# Design review: a nanobody against a stress responsive A/B barrel domain protein

Target, the stress responsive A/B barrel domain protein from [Eubacterium] brachy: MLEHIVMWQMNDDLENVEIVKNLIKERVEALDGVVPDVRKIEVMKDMAETSTHDIAIFVHVEDEKALERYLRHEAHVEVSEKFIKPYTKNRVCIDFKIKPSGNRFYNQ

Starting nanobody (VHH): EVQLVESGGGLVQAGGSLRLSCVASGITLKSYLVAWYRQPPGNERDWVATIGIFSPLYADSVKGRFTVSRDNAKNTLYLQMNSLEPEDTATYYCWDKQSDIWGQGTLVTVSS

A model of the two together, with the target as the first chain:
Amino acid sequence: MLEHIVMWQMNDDLENVEIVKNLIKERVEALDGVVPDVRKIEVMKDMAETSTHDIAIFVHVEDEKALERYLRHEAHVEVSEKFIKPYTKNRVCIDFKIKPSGNRFYNQ
Amino acid sequence: EVQLVESGGGLVQAGGSLRLSCVASGITLKSYLVAWYRQPPGNERDWVATIGIFSPLYADSVKGRFTVSRDNAKNTLYLQMNSLEPEDTATYYCWDKQSDIWGQGTLVTVSS
């Protein structure tokens, strides 16, 4: 299992930043089902005062090949180009491997 | 307690129409993303349509034939299915993203 986490800051000059964040959340989370490789997808937008970034996307996929298919998928590309890139800056990303929940016997 | 109950399935001829309903209790359907999925006999569950605050989304196989909508006063999600094909035969499920709750499904059979 692979977890893909991406974070951004919102652009400084947005007239209605909360509306834009809500739109990003809905359009990104709607990729669940649209993109078969997505096992879980969630957007966090209500940040604590200590946060350096304003919005984050968490995606669970099976492996690196599934991540590549997700990133290239037409639906994901459209969401990114239309709803994310025009309103965000300072993208950071981490991708890390997680073991499937389950058989600890094999992982000793 | 959150429950989703689908209804409106049945037998219909190819080219016909059917309207499915999903009634929610324990949540308000206007709150976030809700979706229709279907499971053809002997196959995996496939995404059909999603509705939220903004424009609905549809699988390519149903675009132009199916319409998802909701009635907030009745706390009900609808799927209007037109121009039905035998390949649309499946058990149809509604799903709520926020609660991750599924209904028990309603069977649609499209005869040729």

The site considered here includes the target's helical residues Asn22, Leu23, Glu26, Arg27, Glu29, Ala30 and Glu74, loop residues Asp32, Gly33 and Val34, and strand residue Ile41. Numbering runs sequentially along each chain and follows no antibody scheme.

All structures and binding effects here are computed, not measured in a laboratory. Each step is compared with the baseline, the best design so far. The first baseline is the starting nanobody, which has no reliable predicted position on the target.

## 1. Y32N + L33N + I53S + S55D

When Y32N + L33N + I53S + S55D is introduced into the baseline, predicted binding declines. Three hydrophobic side chains across CDR1 and CDR2 become small and polar, and CDR2 gains an acid. Neither design docks convincingly, so contacts cannot explain the decline. The changes are dropped.

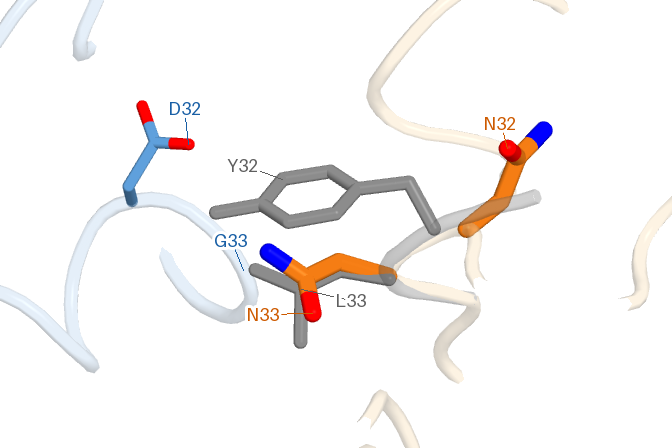
L33N and Y32N near target Asp32 and Gly33, with the old binder laid onto the new pose, old side chains in gray, new ones in orange and target residues in blue. Throughout, dashed lines are the polar contacts of just the one model drawn; the discussion ignores those that don't recur across predictions.

## 2. L33I

L33I is likely a setback, going by the prediction. This CDR1 change keeps the side chain's size and hydrophobicity but moves its branch point next to the backbone. The nanobody's placement remains uncertain, and Leu33 stays.

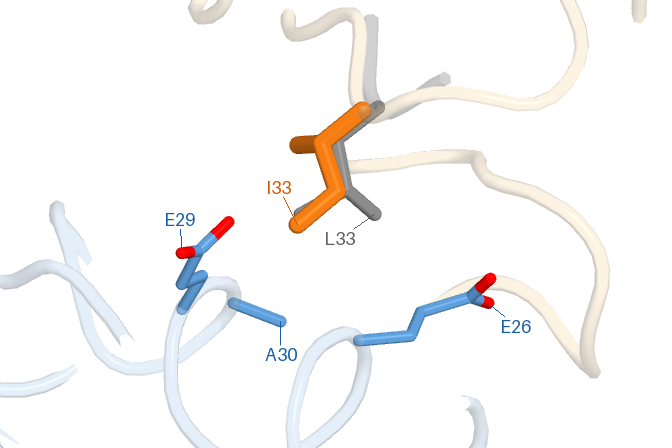
L33I with target Glu26, Glu29 and Ala30.

## 3. Y32S + G52E + I53Y + S55D

The way I read the prediction, Y32S + G52E + I53Y + S55D is a loss for binding. CDR1 gives up an aromatic ring, while CDR2 gains one along with two acids. Those could be unwelcome at an acidic site, but without a dependable complex that is conjecture. The baseline stands.

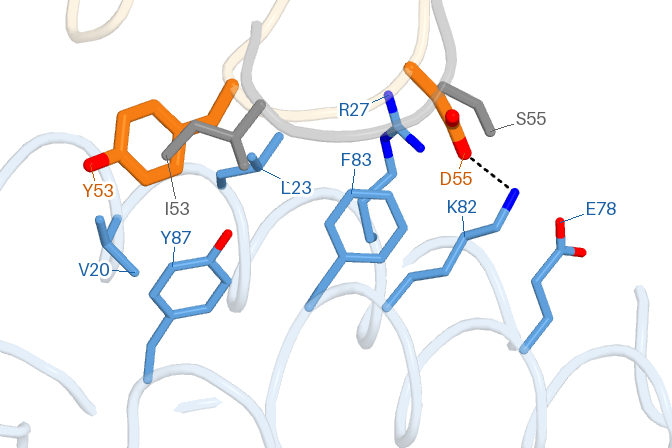
S55D and I53Y with target residues including Leu23, Arg27 and Phe83, the old binder laid onto the new pose.

## 4. L33K + T50F + I53N + L57D

The L33K + T50F + I53N + L57D variant, modelled with the target, is seemingly a weaker binder. It replaces three aliphatic side chains in CDR1 and CDR2 with polar or charged ones and adds a bulky ring at position 50. No trustworthy interface emerges, and the set is discarded.

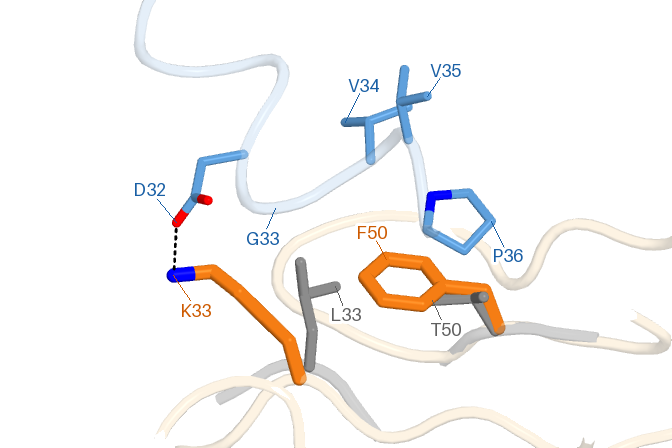
L33K and T50F with target Asp32 through Pro36, the old binder laid onto the new pose.

## 5. Y32F

With Y32F in the baseline, computed binding declines. The change removes only a hydroxyl from the CDR1 ring. Neither version has a settled position that would reveal a partner for that group, so the loss is unexplained. Tyr32 remains.

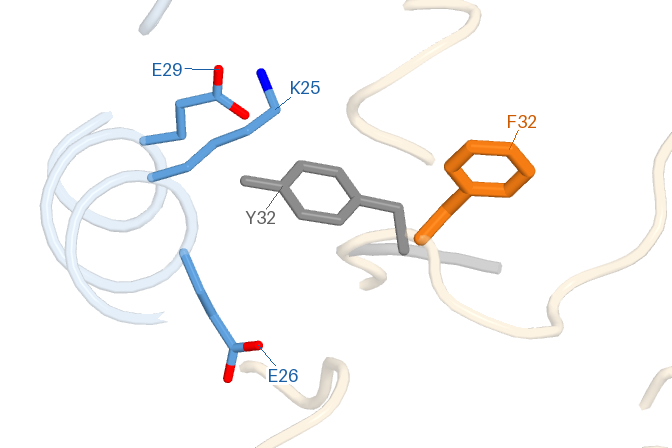
Y32F with target Lys25, Glu26 and Glu29.

## 6. F54D

F54D is predicted to be a setback. A small acid replaces a large hydrophobic ring in CDR2, removing surface that could be buried against a partner. The docking is too uncertain to confirm that reason. Phe54 is kept.

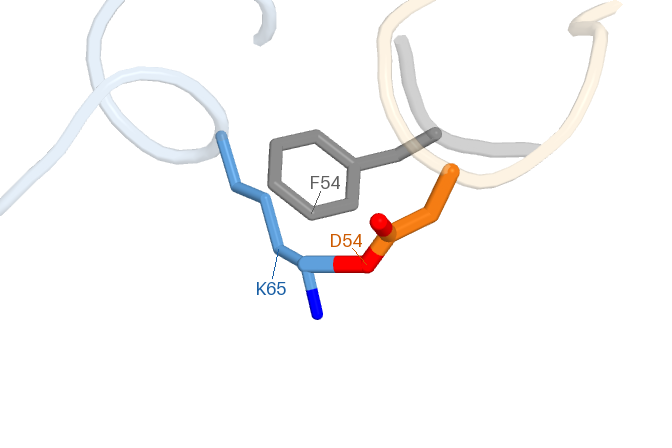
F54D with target Lys65, the old binder laid onto the new pose.

## 7. Y32N + L33T + I53H + F54Q

As I see the modelling, Y32N + L33T + I53H + F54Q is a loss for binding. Both CDR1 and CDR2 trade hydrophobic side chains for hydrogen-bonding ones. Such groups pay off mainly when precisely paired, and no reliable pairing appears. None is retained.

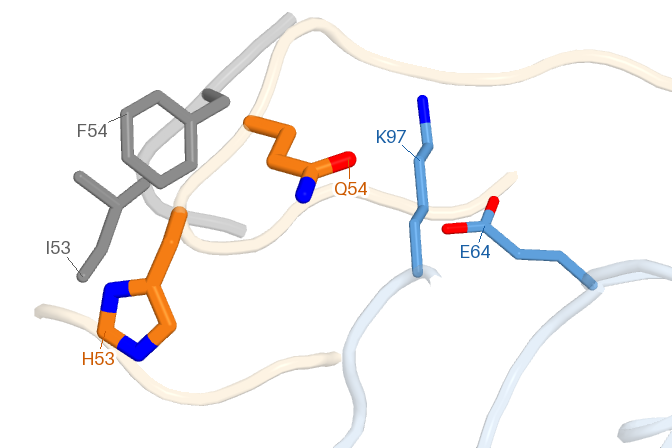
F54Q and I53H with target Glu64 and Lys97, the old binder laid onto the new pose.

## 8. Y32V + L33Y + I53V + K97Y

Modelled in complex, the Y32V + L33Y + I53V + K97Y variant appears to bind more weakly. It moves CDR1's aromatic ring along by one position, trims a CDR2 side chain and removes a positive charge from CDR3. The pose stays unresolved, and the baseline is unchanged.

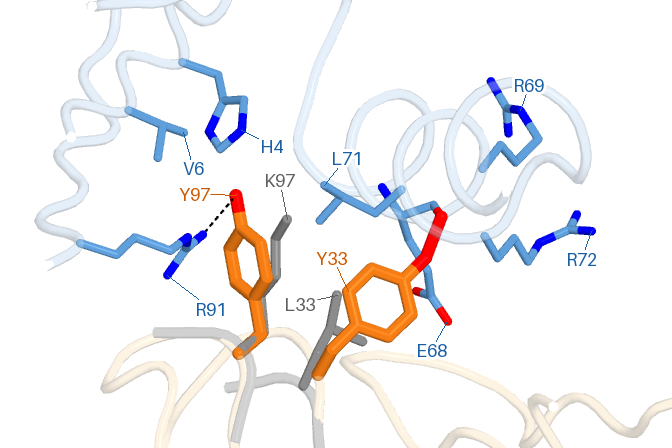
L33Y and K97Y with target residues including Glu68, Arg69 and Arg72, the old binder laid onto the new pose.

## 9. V34T + I53A + S55T + K97R

When V34T + I53A + S55T + K97R is introduced, predicted binding falls. CDR1 gains a hydroxyl, CDR2 loses bulk at 53 and adds a methyl at 55, and CDR3 keeps its positive charge on a different group. There is no credible complex to apportion blame from, and the set is dropped.

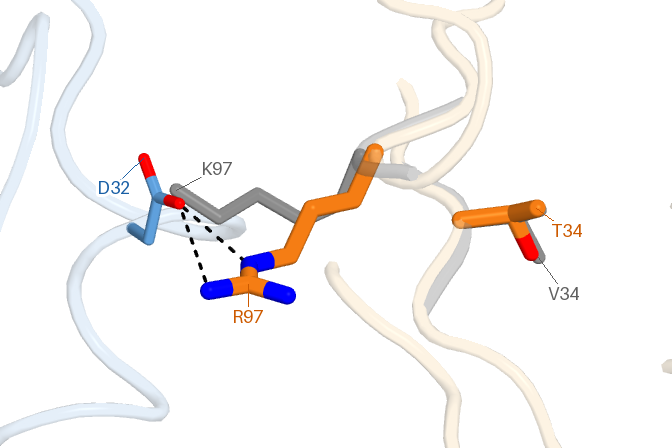
K97R and V34T with target Asp32, the old binder laid onto the new pose.

## 10. Y32K + I53T + S55T + K97R

Y32K + I53T + S55T + K97R is likely a large improvement, according to the prediction. The nanobody now takes up a well-defined position. In CDR3, Arg97 lies against the target's Glu29 and Asp32, forms salt bridges with both, and hydrogen-bonds to the backbone of the target's Glu29 and Ile41. Arginine suits this spot because its broad, charged tip can serve several acceptors at once.

In CDR2, Thr53 hydrogen-bonds to the target's Glu26 through both backbone and side chain, and the backbone of Thr55 bonds to the target's Arg27. The binder's Lys32, in CDR1, has no lasting contact.

S55T and K97R were also in step 9, so they do not suffice in every setting. The difference lies in having Lys32, Thr53 and Val34 in the binder, and no variant separates those. All four changes enter the baseline.

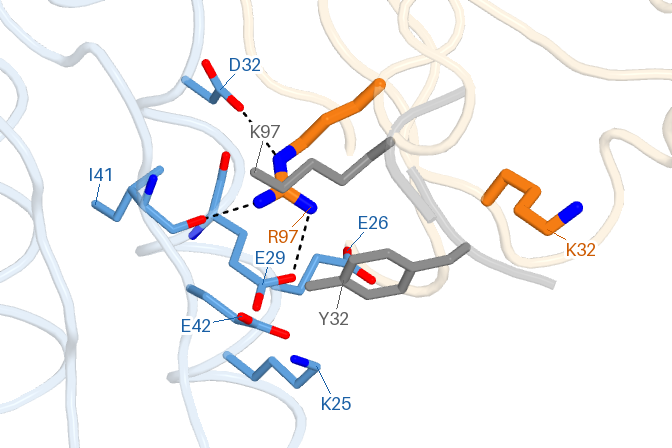
K97R and Y32K with target residues including Glu26, Glu29, Asp32 and Ile41.

## 11. L33I

My reading of the prediction is that L33I is a large loss for binding. The baseline's Leu33 rests against the target's Glu26, Glu29 and Ala30 on the helix face. With isoleucine, the defined pose disappears. Branching next to the backbone may fit poorly in CDR1 as it stands. Leu33 is kept.

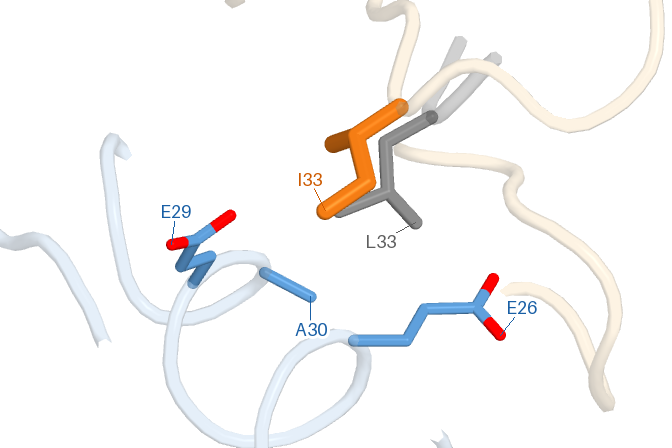
L33I beside target Glu26, Glu29 and Ala30.

## 12. P56L

The P56L variant, modelled with the target, is seemingly a stronger binder. Neither residue at this CDR2 position holds a contact with the target, but the surroundings shift. Thr55 gives up its backbone bond to the target's Arg27 and bonds to Glu26 through backbone and side chain. Thr53 keeps only its backbone bond to that glutamate. Leu57 eases off the target's Arg27, while framework Trp47 settles against the target's Gly33.

Removing proline's ring plausibly frees the loop to sit better on the helix. Leu56 is carried forward.

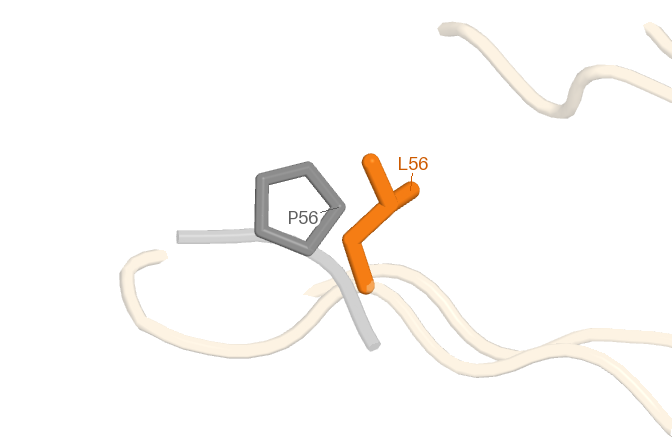
P56L, with no target residue close enough to be drawn.

## 13. T28I + K30E + K32H + L33I

When T28I + K30E + K32H + L33I goes into the baseline, predicted binding drops sharply. Of these CDR1 residues, only Leu33 has steady contacts, with the target's Glu26, Glu29 and Ala30, and the variant has no dependable placement. Step 11 makes L33I a suspect, though losing two lysines near an acidic surface may also matter. The set is rejected.

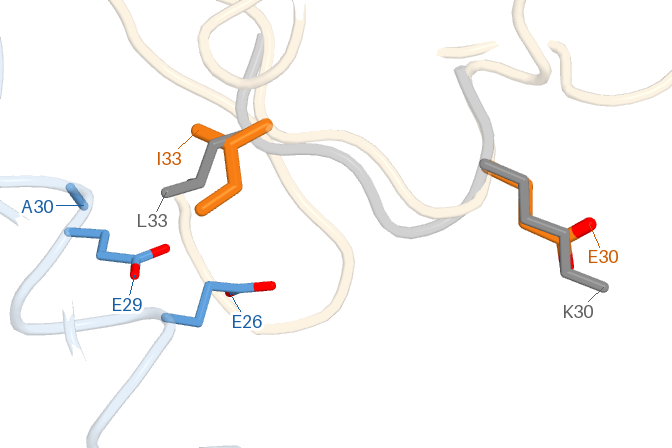
L33I and K30E with target Glu26, Glu29 and Ala30, the variant laid onto the earlier design's pose.

## 14. G52R + F54P + W95D + R97I

G52R + F54P + W95D + R97I is expected to be a major setback. In the baseline, Phe54 covers the target's Asn22, Leu23 and Glu26 and bonds to Glu26 through its backbone. Proline has neither the aromatic ring nor a backbone NH. Isoleucine cannot reproduce Arg97's salt bridges or its bond to the target's Ile41.

Gly52 and Trp95 only graze the target's Glu26 and Asp32, respectively, but their replacements add bulk to CDR2 and an acid near an acid. Any of these could explain why the pose is lost. None is kept.

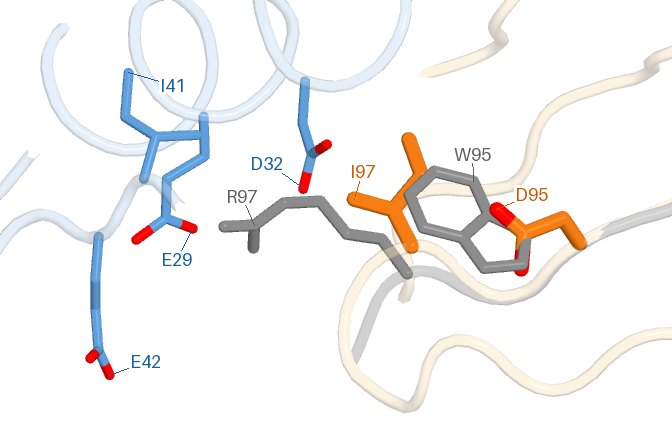
R97I and W95D with target Glu29, Asp32, Ile41 and Glu42, the variant laid onto the earlier design's pose.

## 15. F54H + T55Y + L57W + W95R

As I read the models, F54H + T55Y + L57W + W95R is a heavy loss for binding. Histidine offers a more polar ring to the target's Leu23, and tyrosine is probably too long to repeat Thr55's side-chain bond to the target's Glu26. Tryptophan adds bulk where Leu57 just brushes the target's Arg27, Ala30 and Val34. Arg95 could in principle pair with the target's Asp32, but the variant no longer docks reliably. The baseline holds.

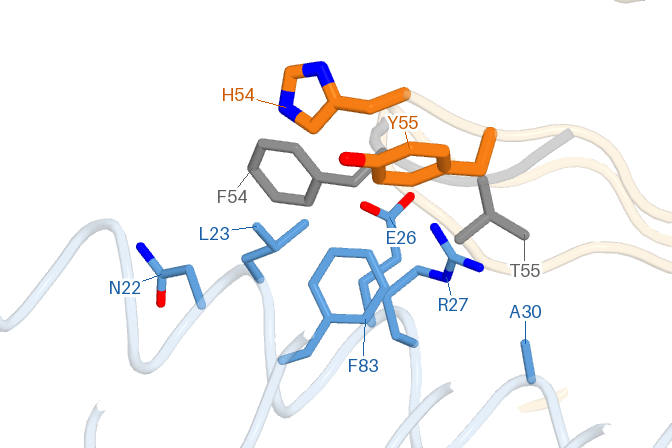
T55Y and F54H with target residues including Asn22, Leu23, Glu26 and Arg27.

## 16. L33I + T53H + F54K + R97H

The L33I + T53H + F54K + R97H variant is modelled as a much weaker binder. It alters Leu33's fit on the helix, both Thr53 and Phe54 beside the target's Glu26, and Arg97's pairing with the target's Glu29 and Asp32. Histidine is shorter than arginine and mostly neutral, so it is probably a poor substitute. The complex becomes uncertain, with no single cause identifiable, and the changes are dropped.

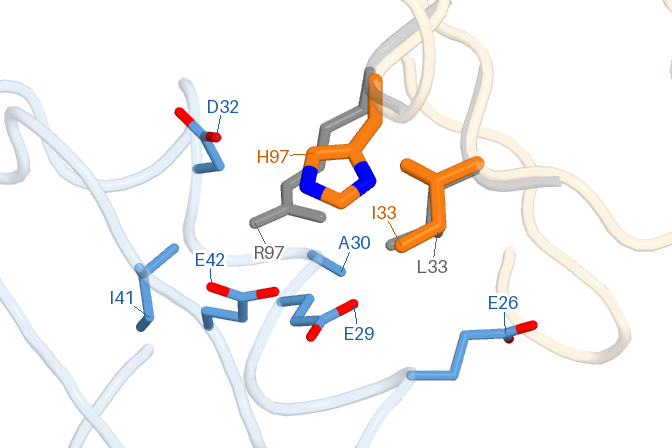
R97H and L33I with target residues including Glu26, Glu29 and Asp32, the variant laid onto the earlier design's pose.

## 17. K30E + S31G + L33I + V34N

When K30E + S31G + L33I + V34N is introduced, predicted binding improves. Ile33 lies against the same target residues as leucine: Glu26, Glu29 and Ala30. The binder's positions 30, 31 and 34 have no steady contact before or after, so the contacts do not explain the gain.

L33I failed in each earlier setting, including alongside K30E in step 13. Perhaps the flexible Gly31 or the polar Asn34 lets CDR1 accommodate it, but neither is tested alone. All four changes join the baseline.

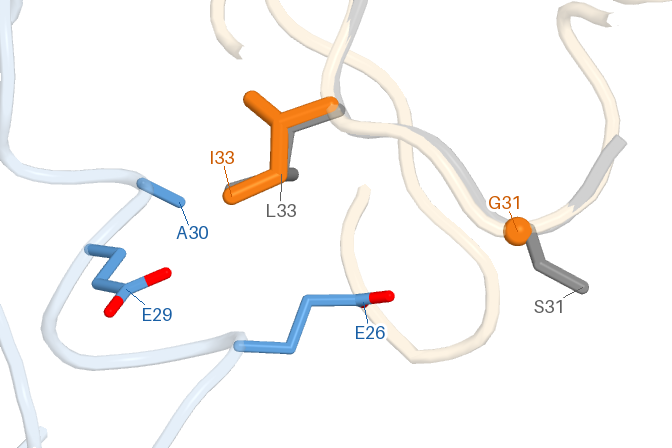
L33I and S31G with target Glu26, Glu29 and Ala30.

## 18. T53V + T55S + L57K + R97H

T53V + T55S + L57K + R97H is likely a severe setback in the prediction, and the pose dissolves. Valine could keep Thr53's backbone bond to the target's Glu26. Serine retains Thr55's hydroxyl but lacks the methyl that may help it lie against the target's Arg27, and Lys57 brings a like charge near that arginine. R97H again removes the group that bridges the target's Glu29 and Asp32, making it a plausible but unproven cause. The set is discarded.

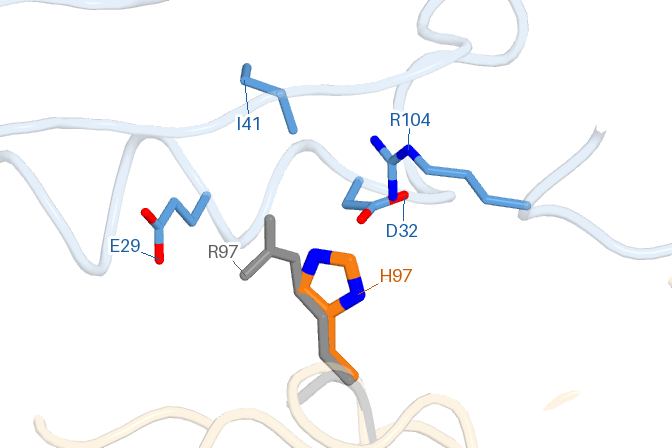
R97H with target Glu29, Asp32, Ile41 and Arg104, the variant laid onto the earlier design's pose.

## What the target wants

The best design is the baseline from step 17: EVQLVESGGGLVQAGGSLRLSCVASGITLEGKINAWYRQPPGNERDWVATIGTFTLLYADSVKGRFTVSRDNAKNTLYLQMNSLEPEDTATYYCWDRQSDIWGQGTLVTVSS

It carries K30E + S31G + Y32K + L33I + V34N + I53T + S55T + P56L + K97R. Its modelled interface is well defined, and its predicted binding is far better than the starting nanobody's.

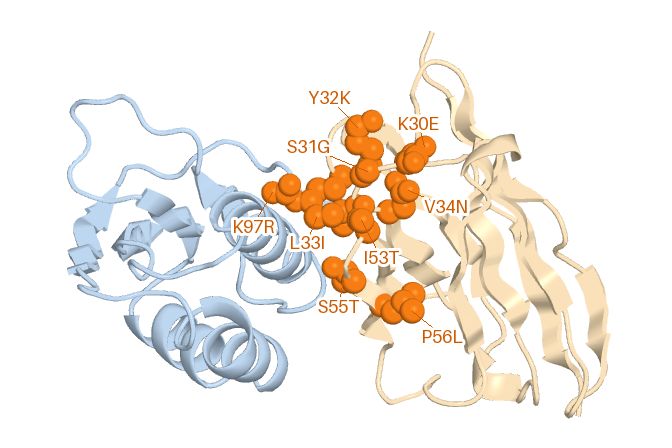
The whole final complex, with the target pale blue, the binder pale orange and side chains that differ from the start as orange spheres.

The predictions favor arginine at binder position 97, bridging the target's Glu29 and Asp32 and reaching the backbone of Ile41. They also favor a Thr53, Phe54, Thr55 run in CDR2, whose backbone and Thr55 hydroxyl bond to the target's Glu26 while the phenyl ring covers the target's Leu23. Leucine at 56 does better than proline, apparently indirectly.

Binder position 33 suits an aliphatic side chain against the target's Glu26, Glu29 and Ala30, with isoleucine succeeding only alongside its CDR1 companions from step 17. Trp47 rests on the target's Gly33 and Val34, and Trp95 on its Asp32. The binder's Asp60 sits near the target's Glu74, a possible repulsion that remains untested.

The predictions disfavor replacing Arg97, putting polar residues or proline at 54, and crowding CDR2 with bulky side chains, though that evidence comes mostly from combined changes. They also caution against assuming that a conservative swap is harmless, or that one outcome for it will hold in a different loop context.